Side-chain swaps in a nanobody against dTDP-4-dehydrorhamnose 3,5-epimerase

Target, a bacterial dTDP-4-dehydrorhamnose 3,5-epimerase: MKEKEFGQDEGKKVVNNVILKTNIFDIKIHPLKKISDQRGMVMHMLRCDTSHFSKFGEVYFSTIKENATKAWKKHLFMTQNLAVPVGKIKLVCFDDRKNSFSYGLIDEIYLGIEHFYLVTVPPLIWYGFQGIGACESLIANCTDMPHDPNEVVRKSESDESIPYKWF

Starting nanobody (VHH): QVQLVETGGGLVQPGGSLRLSCTASGFTFSKYTMTWYRQAPGKQRELVAVINNNGRLTNYTDSVRGRFTISRDNTKNMVYLQMNSLKPEDTAVYYCNVVNNESWGQGTQVTVSS

Structure prediction before any mutation:
Amino acid sequence: MKEKEFGQDEGKKVVNNVILKTNIFDIKIHPLKKISDQRGMVMHMLRCDTSHFSKFGEVYFSTIKENATKAWKKHLFMTQNLAVPVGKIKLVCFDDRKNSFSYGLIDEIYLGIEHFYLVTVPPLIWYGFQGIGACESLIANCTDMPHDPNEVVRKSESDESIPYKWF
Amino acid sequence: QVQLVETGGGLVQPGGSLRLSCTASGFTFSKYTMTWYRQAPGKQRELVAVINNNGRLTNYTDSVRGRFTISRDNTKNMVYLQMNSLKPEDTAVYYCNVVNNESWGQGTQVTVSS
Repeated sequence: MKEKEFGQDEGKKVVNNVILKTNIFDIKIHPLKKISDQRGMVMHMLRCDTSHFSKFGEVYFSTIKENATKAWKKHLFMTQNLAVPVGKIKLVCFDDRKNSFSYGLIDEIYLGIEHFYLVTVPPLIWYGFQGIGACESLIANCTDMPHDPNEVVRKSESDESIPYKWF
Repeated sequence: QVQLVETGGGLVQPGGSLRLSCTASGFTFSKYTMTWYRQAPGKQRELVAVINNNGRLTNYTDSVRGRFTISRDNTKNMVYLQMNSLKPEDTAVYYCNVVNNESWGQGTQVTVSS
């Protein structure tokens, strides 16, 4: 298997993909496979035989237009596994869990076809995202429970209790 | 219109147990996720436990996982917090709430001290 199939800078990213550090201790980032031929590609996302899979809940897709922002949400129960097979987004996470090793910290994670990673966001983390590609982006979310709007807490994207400003 | 009345707090020794109760009114209780929060003096209010509308899903902040159990009775419009193996750091005023409600009850004081 050639290393350049796993990243943009095959020498650095292959060596450093396990050190794609997050500030928030329990957000996980895993590189994903893309297999191309002359007709298109297969993009792998989540397998039930990996250590980071727990259970299947739902798969759904979201789109976001260039420069649009969707923030802030916190799921009380649901784990999210996110990948961006089309376009590019900036995913932002904020940890306000008082007993967390990463209390008060923020992650900015770039996801897209050229940064094809699975990001696992545990419950109780604030998150939002912004479209930063030149086109509409497609976000896939594989969750460990069916989506339930009654378990989602929301704040305005300009809420000052979250120490992050969108541009 | 949402009213939340917390009871069951008290003084207890480390290692002890308490059961908190919350009576909720002014909304259709069985449709909503319910929460317990706590606030120690000089600290911000923090999430402790959460239970979904039918009681089948629960979640906890890590500091109480395995020691606290949230439950609900939709026939009585009540939510409970069973607190076992209490520690001095559990000392706080405990509040119940419905998800996304901005009003709070008076809470119930839990003090864990020798």

The site lay mostly on target loops. The nanobody's CDR1 and CDR2 gathered around the target's hydrophobic Leu76 and Phe77, while CDR1 and CDR3 hydrogen-bonded to the target backbone at Asn150 and Val152, respectively. Framework residues met the target's Lys98, Asn99 and Leu124. Numbering runs sequentially along each chain and follows no antibody scheme.

All structures and binding effects described here were predicted by computation, and none was measured. Each variant was built from and compared with the reference, the best design up to that point. Every swap was made in the nanobody.

1. The first variant combined Thr33→Ile in CDR1 with Val50→Ala in CDR2. Thr33 had rested against the target's Phe77 and hydrogen-bonded to its Asn150 backbone, and Val50 had covered Leu76 and Phe77. Predicted binding was greatly reduced. The nanobody could not be placed reliably on the target. Losing a hydroxyl and shrinking a hydrophobic side chain may each have hurt, but their effects could not be separated.

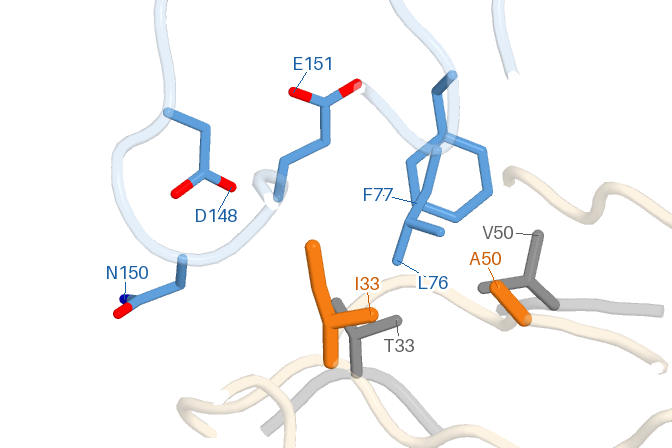
Thr33→Ile and Val50→Ala, with old side chains in gray, new ones in orange, and target residues including Leu76, Phe77 and Asn150 in blue. Here and below, any dashes link polar atoms that lie close in one sampled model; only those that persist from model to model count as bonds in the text.

2. Lys31→Asp reversed the charge of a CDR1 residue that only grazed the target's Asn150. The variant underperformed in silico. No dependable bound arrangement emerged, and so faint an original contact does not explain the loss.

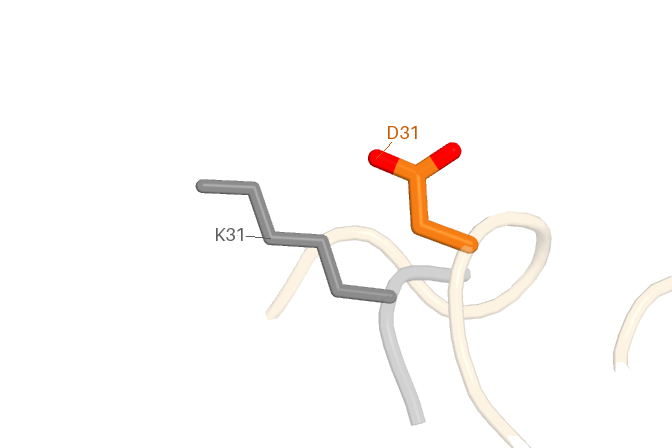
Lys31→Asp, with no target residue near enough to be drawn.

3. Val50→Pro changed the CDR2 residue lying against the target's Leu76 and Phe77. Predicted binding improved, and this variant became the reference. Pro50 kept the same hydrophobic partners, while new hydrogen bonds joined the binder's Lys31 backbone to target Asn150 and the binder's Asn100 to the target's Arg154 backbone. Proline restricts the main chain, so it may have settled the nanobody in a position that suited these more distant bonds.

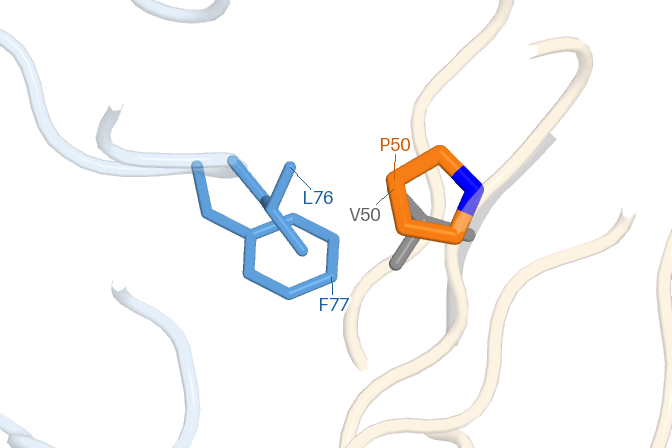
Val50→Pro beside the target's Leu76 and Phe77.

4. Tyr32→Arg replaced a CDR1 aromatic ring that leaned on the target's Asn150. The result was a better predicted binder, and Arg32 was carried forward with Pro50. The arginine made only glancing contact with Asn150, so no new interaction accounted for the gain. A flexible, charged side chain may simply suit this position better than a ring.

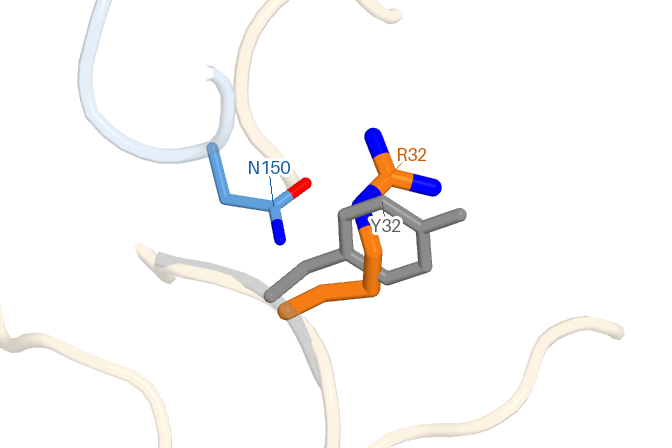
Tyr32→Arg near the target's Asn150.

5. Asn100→Leu altered the CDR3 residue that hydrogen-bonded to the target backbone at Val152 and Arg154. The swap was predicted to weaken binding sharply. Leu100 merely brushed the target's Pro149 and Val152. The binder also lost Ser63's hydrogen bond to target Asn99 and Val99's contact with target Val153, although Arg32 gained a bond to target Asn150 and Asn59 reached target Leu124. Leucine resembles asparagine in size, which points to the missing polar amide as the likely cause.

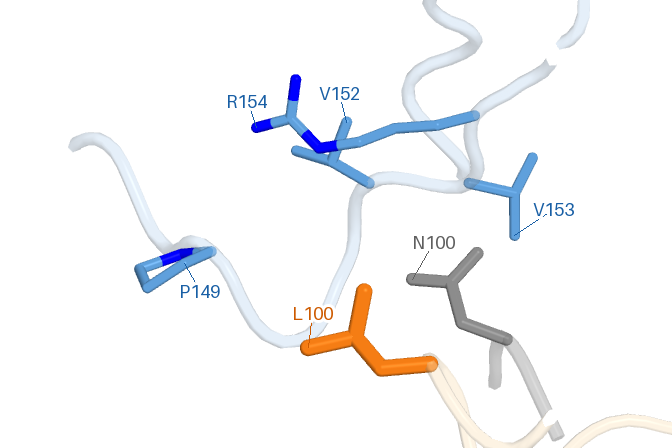
Asn100→Leu with the target's Pro149, Val152, Val153 and Arg154.

6. Thr33→Pro exchanged the CDR1 residue that touched the target's Phe77 and bonded to its Asn150 backbone. This variant was a far poorer predicted binder than the reference. Pro33 lay against Asn150, but the hydrogen bond and the Phe77 contact were gone. Threonine offers a hydroxyl and a methyl group in a small space, a pairing that probably suits a spot between polar backbone and an aromatic ring.

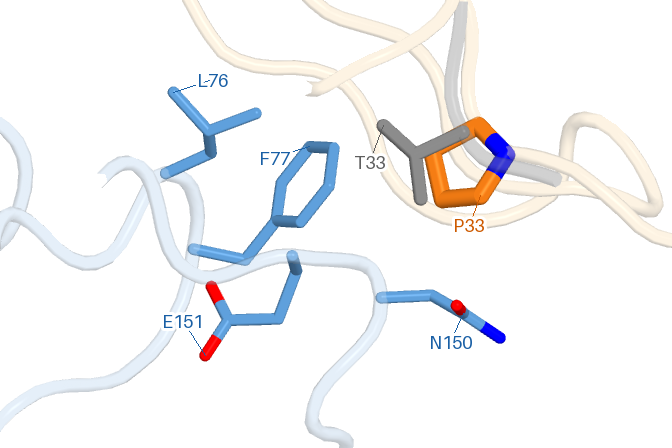
Thr33→Pro among the target's Leu76, Phe77, Asn150 and Glu151.

7. Arg32→Phe put a ring where arginine had only skimmed the target's Asn150. Predicted binding was reduced. Phe32 pressed against Asn150, and the binder's Val99 traded its contact with target Val153 for one with Asn150. Tyrosine and phenylalanine both made fuller contact here than arginine and both fared worse, suggesting that an aromatic ring against Asn150 was of little value.

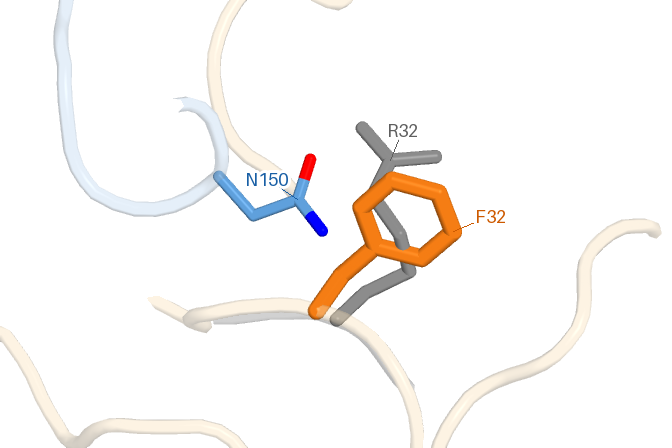
Arg32→Phe next to the target's Asn150.

8. Thr35→Asp in CDR1 was paired with Asn100→Arg in CDR3. Thr35 had lightly touched the target's Leu76, and Asn100 had bonded to the target backbone at Val152 and Arg154. The pair underperformed badly in silico. Asp35 found no lasting partner, and Arg100 only grazed target Pro149 and Val152. The binder's Thr33 gained packing against Asn150, but its Ser63 bond and Val99 contact disappeared as in variant 5. That resemblance suggests position 100 contributed, though a charge near Leu76 may also have been costly.

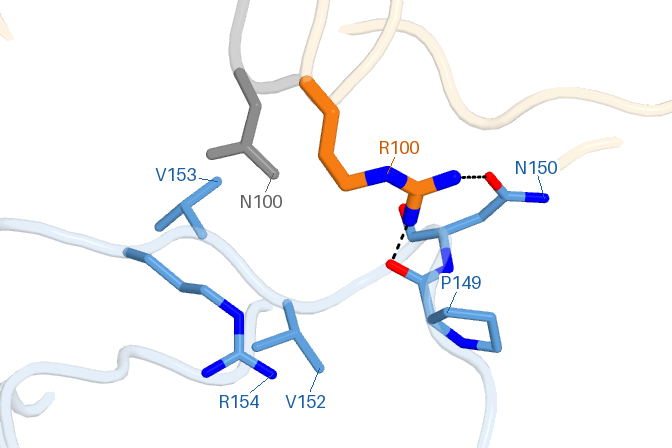
Asn100→Arg with target residues including Pro149, Val152 and Arg154.

9. Ile51→Val shortened a CDR2 side chain that had only marginal contact with the target's Phe77. Predicted binding was essentially unchanged, and the reference kept isoleucine. Val51 touched Phe77 just as faintly. Both residues are hydrophobic and branched close to the backbone, so they probably filled the same structural role.

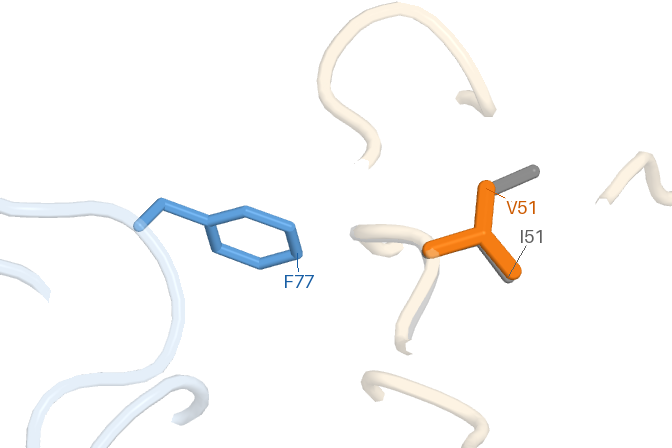
Ile51→Val near the target's Phe77.

10. Ile51→Arg placed a long, charged side chain at the same position on the fringe of the target's Phe77. Predicted binding fell steeply. Arg51 still hardly met Phe77. Elsewhere, the binder's Asn59 gained contact with target Leu124, while Ser63 lost its bond to target Asn99 and Val99 left target Val153. Since valine was tolerated, this position may need a hydrophobic residue to support CDR2, with arginine disturbing the interface indirectly.

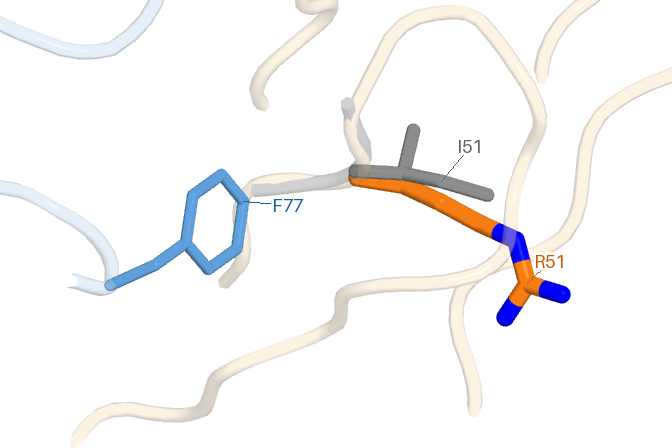
Ile51→Arg near the target's Phe77.

11. Thr33→His and Asn100→Asp were made together. Thr33 had contacted the target's Phe77 and Asn150 backbone, and Asn100 the target backbone at Val152 and Arg154. The combination was predicted to weaken binding greatly, and it gave no trustworthy complex. Histidine may have been too bulky, and aspartate lacks asparagine's side-chain hydrogen-bond donor, but neither swap was tested alone.

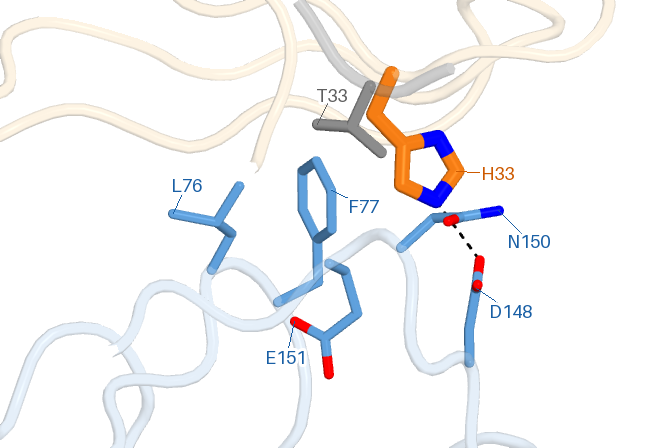
Thr33→His with target residues including Leu76, Phe77 and Asn150.

12. Thr35→Arg enlarged a CDR1 residue that just reached the target's Leu76. The variant was a much poorer predicted binder. Its position on the target was uncertain, so no new contacts could be assigned. One plausible reading is that a large, charged group fitted poorly beside the hydrophobic leucine.

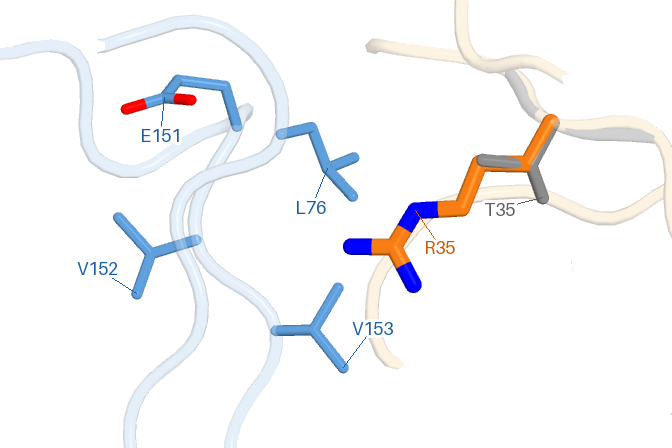
Thr35→Arg laid onto the reference's pose, with the target's Leu76, Glu151, Val152 and Val153.

13. Asn59→Tyr in CDR2 accompanied Asn100→Ser in CDR3. Asn59 had hydrogen-bonded to the target's Leu76 backbone and rested on Phe77, while Asn100 had bonded to the target backbone at Val152 and Arg154. The variant underperformed the reference by a wide margin in silico. No reliable binding geometry was found. Tyrosine is much larger than asparagine and serine is shorter, so either could have spoiled the spacing that backbone hydrogen bonds require.

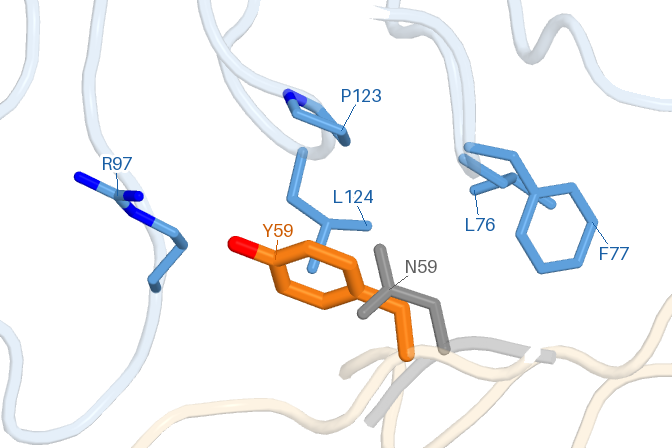
Asn59→Tyr with target residues including Leu76, Phe77 and Leu124.

14. Leu57→Arg in CDR2 was combined with Val99→Ile in CDR3. Leu57 had lain against the target's Phe77 and Met145, and Val99 against its Val153. This variant outperformed the reference in silico, and both swaps were kept. Ile99 retained Val153 and also reached the target's Leu76, Glu151 and Val152. Arg57 preserved leucine's contacts, although it brought a positive charge close to the target's Lys55. The broader packing of Ile99 is a plausible source of the gain, but no variant separated the swaps.

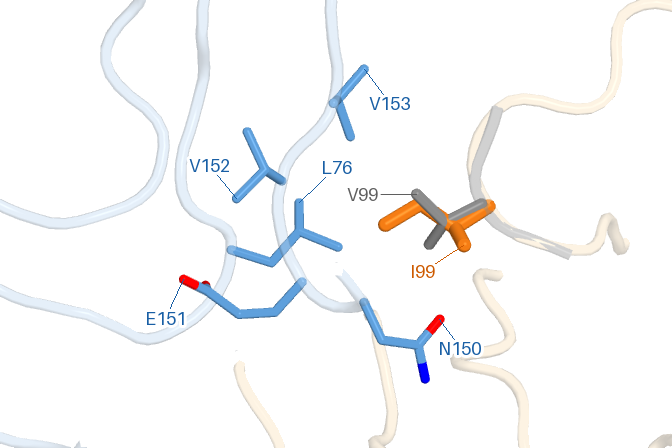
Val99→Ile with target residues including Leu76, Glu151, Val152 and Val153.

15. Asn59→Ser shortened the CDR2 residue that bonded to the target's Leu76 backbone and, in this reference, touched both Phe77 and Leu124. Predicted binding was strongly reduced. Ser59 kept only the Phe77 contact. The binder's Asn100 also lost its bond to target Arg154, while Ile99 gained contact with target Asn150. Serine can form hydrogen bonds, but it probably lacked the reach to replace asparagine here.

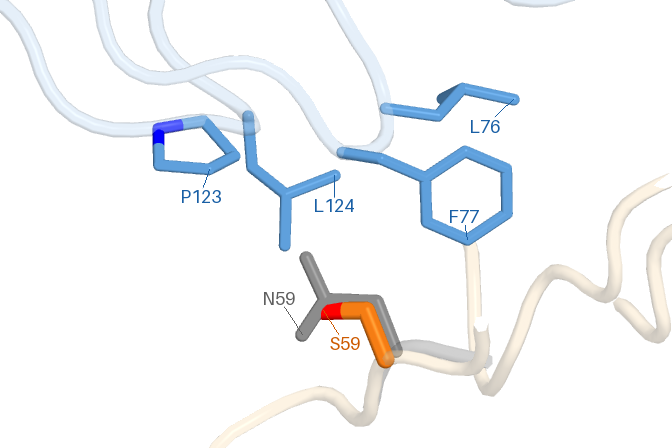
Asn59→Ser with the target's Leu76, Phe77, Pro123 and Leu124.

16. Lys31→Gln in CDR1 came with Asn100→Val in CDR3. Lys31 had bonded through its own backbone to the target's Asn150, and Asn100 to the target backbone at Val152 and Arg154. Together they made a far poorer predicted binder. Gln31 only brushed Asn150, Val100 scarcely met Val152, and the binder's Ile99 lost contact with target Leu76. The result fits a need for the amide at position 100, although Gln31 may have shared the cost.

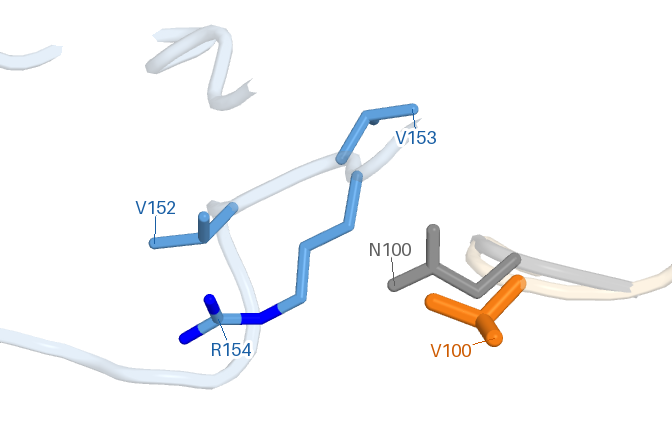
Asn100→Val beside the target's Val152, Val153 and Arg154.

The best design overall was variant 14, which carried Tyr32→Arg, Val50→Pro, Leu57→Arg and Val99→Ile. It was a far better predicted binder than the starting nanobody, and its interface was modelled with confidence.

Final nanobody: QVQLVETGGGLVQPGGSLRLSCTASGFTFSKRTMTWYRQAPGKQRELVAPINNNGRRTNYTDSVRGRFTISRDNTKNMVYLQMNSLKPEDTAVYYCNVINNESWGQGTQVTVSS

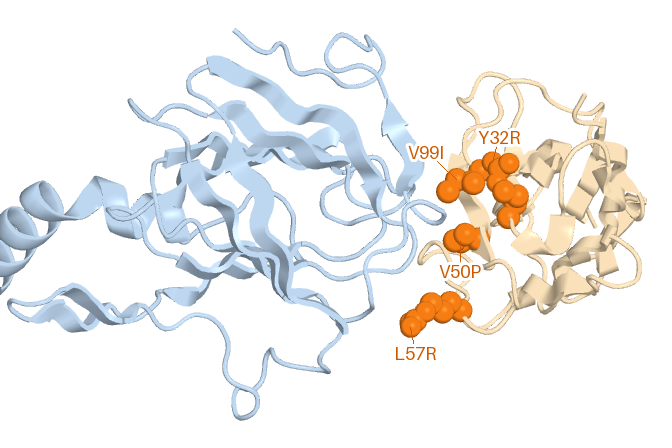
The whole final complex, with the target in pale blue, the nanobody in pale orange and the side chains that differ from the start as orange spheres.

Against this target, the predictions favor a binder that covers the hydrophobic Leu76 and Phe77 while hydrogen-bonding to the nearby backbone. Compact polar residues supplied those bonds: the binder's Thr33 to target Asn150, Asn59 to target Leu76, and Asn100 to target Val152 and Arg154. Every variant that changed one of these binder residues had much weaker predicted binding, including a lone swap at each position.

For packing, the predictions favor proline at binder position 50, against the target's Leu76 and Phe77. They also favor Ile99 along the target's Glu151 to Val153 together with Arg57 over its Phe77 and Met145, a benefit shown only for the pair. The binder's Asn52 added to the cover on Phe77, and its framework residues Glu46, Leu47 and Ser63 met the target's Lys98, Leu124 and Asn99, though none of these was varied.

At the margins, the predictions favor arginine over an aromatic ring at binder position 32, and isoleucine or valine at 51. They argue against aspartate at 31 and arginine at 35 or 51, even though the original residues there hardly touched the target.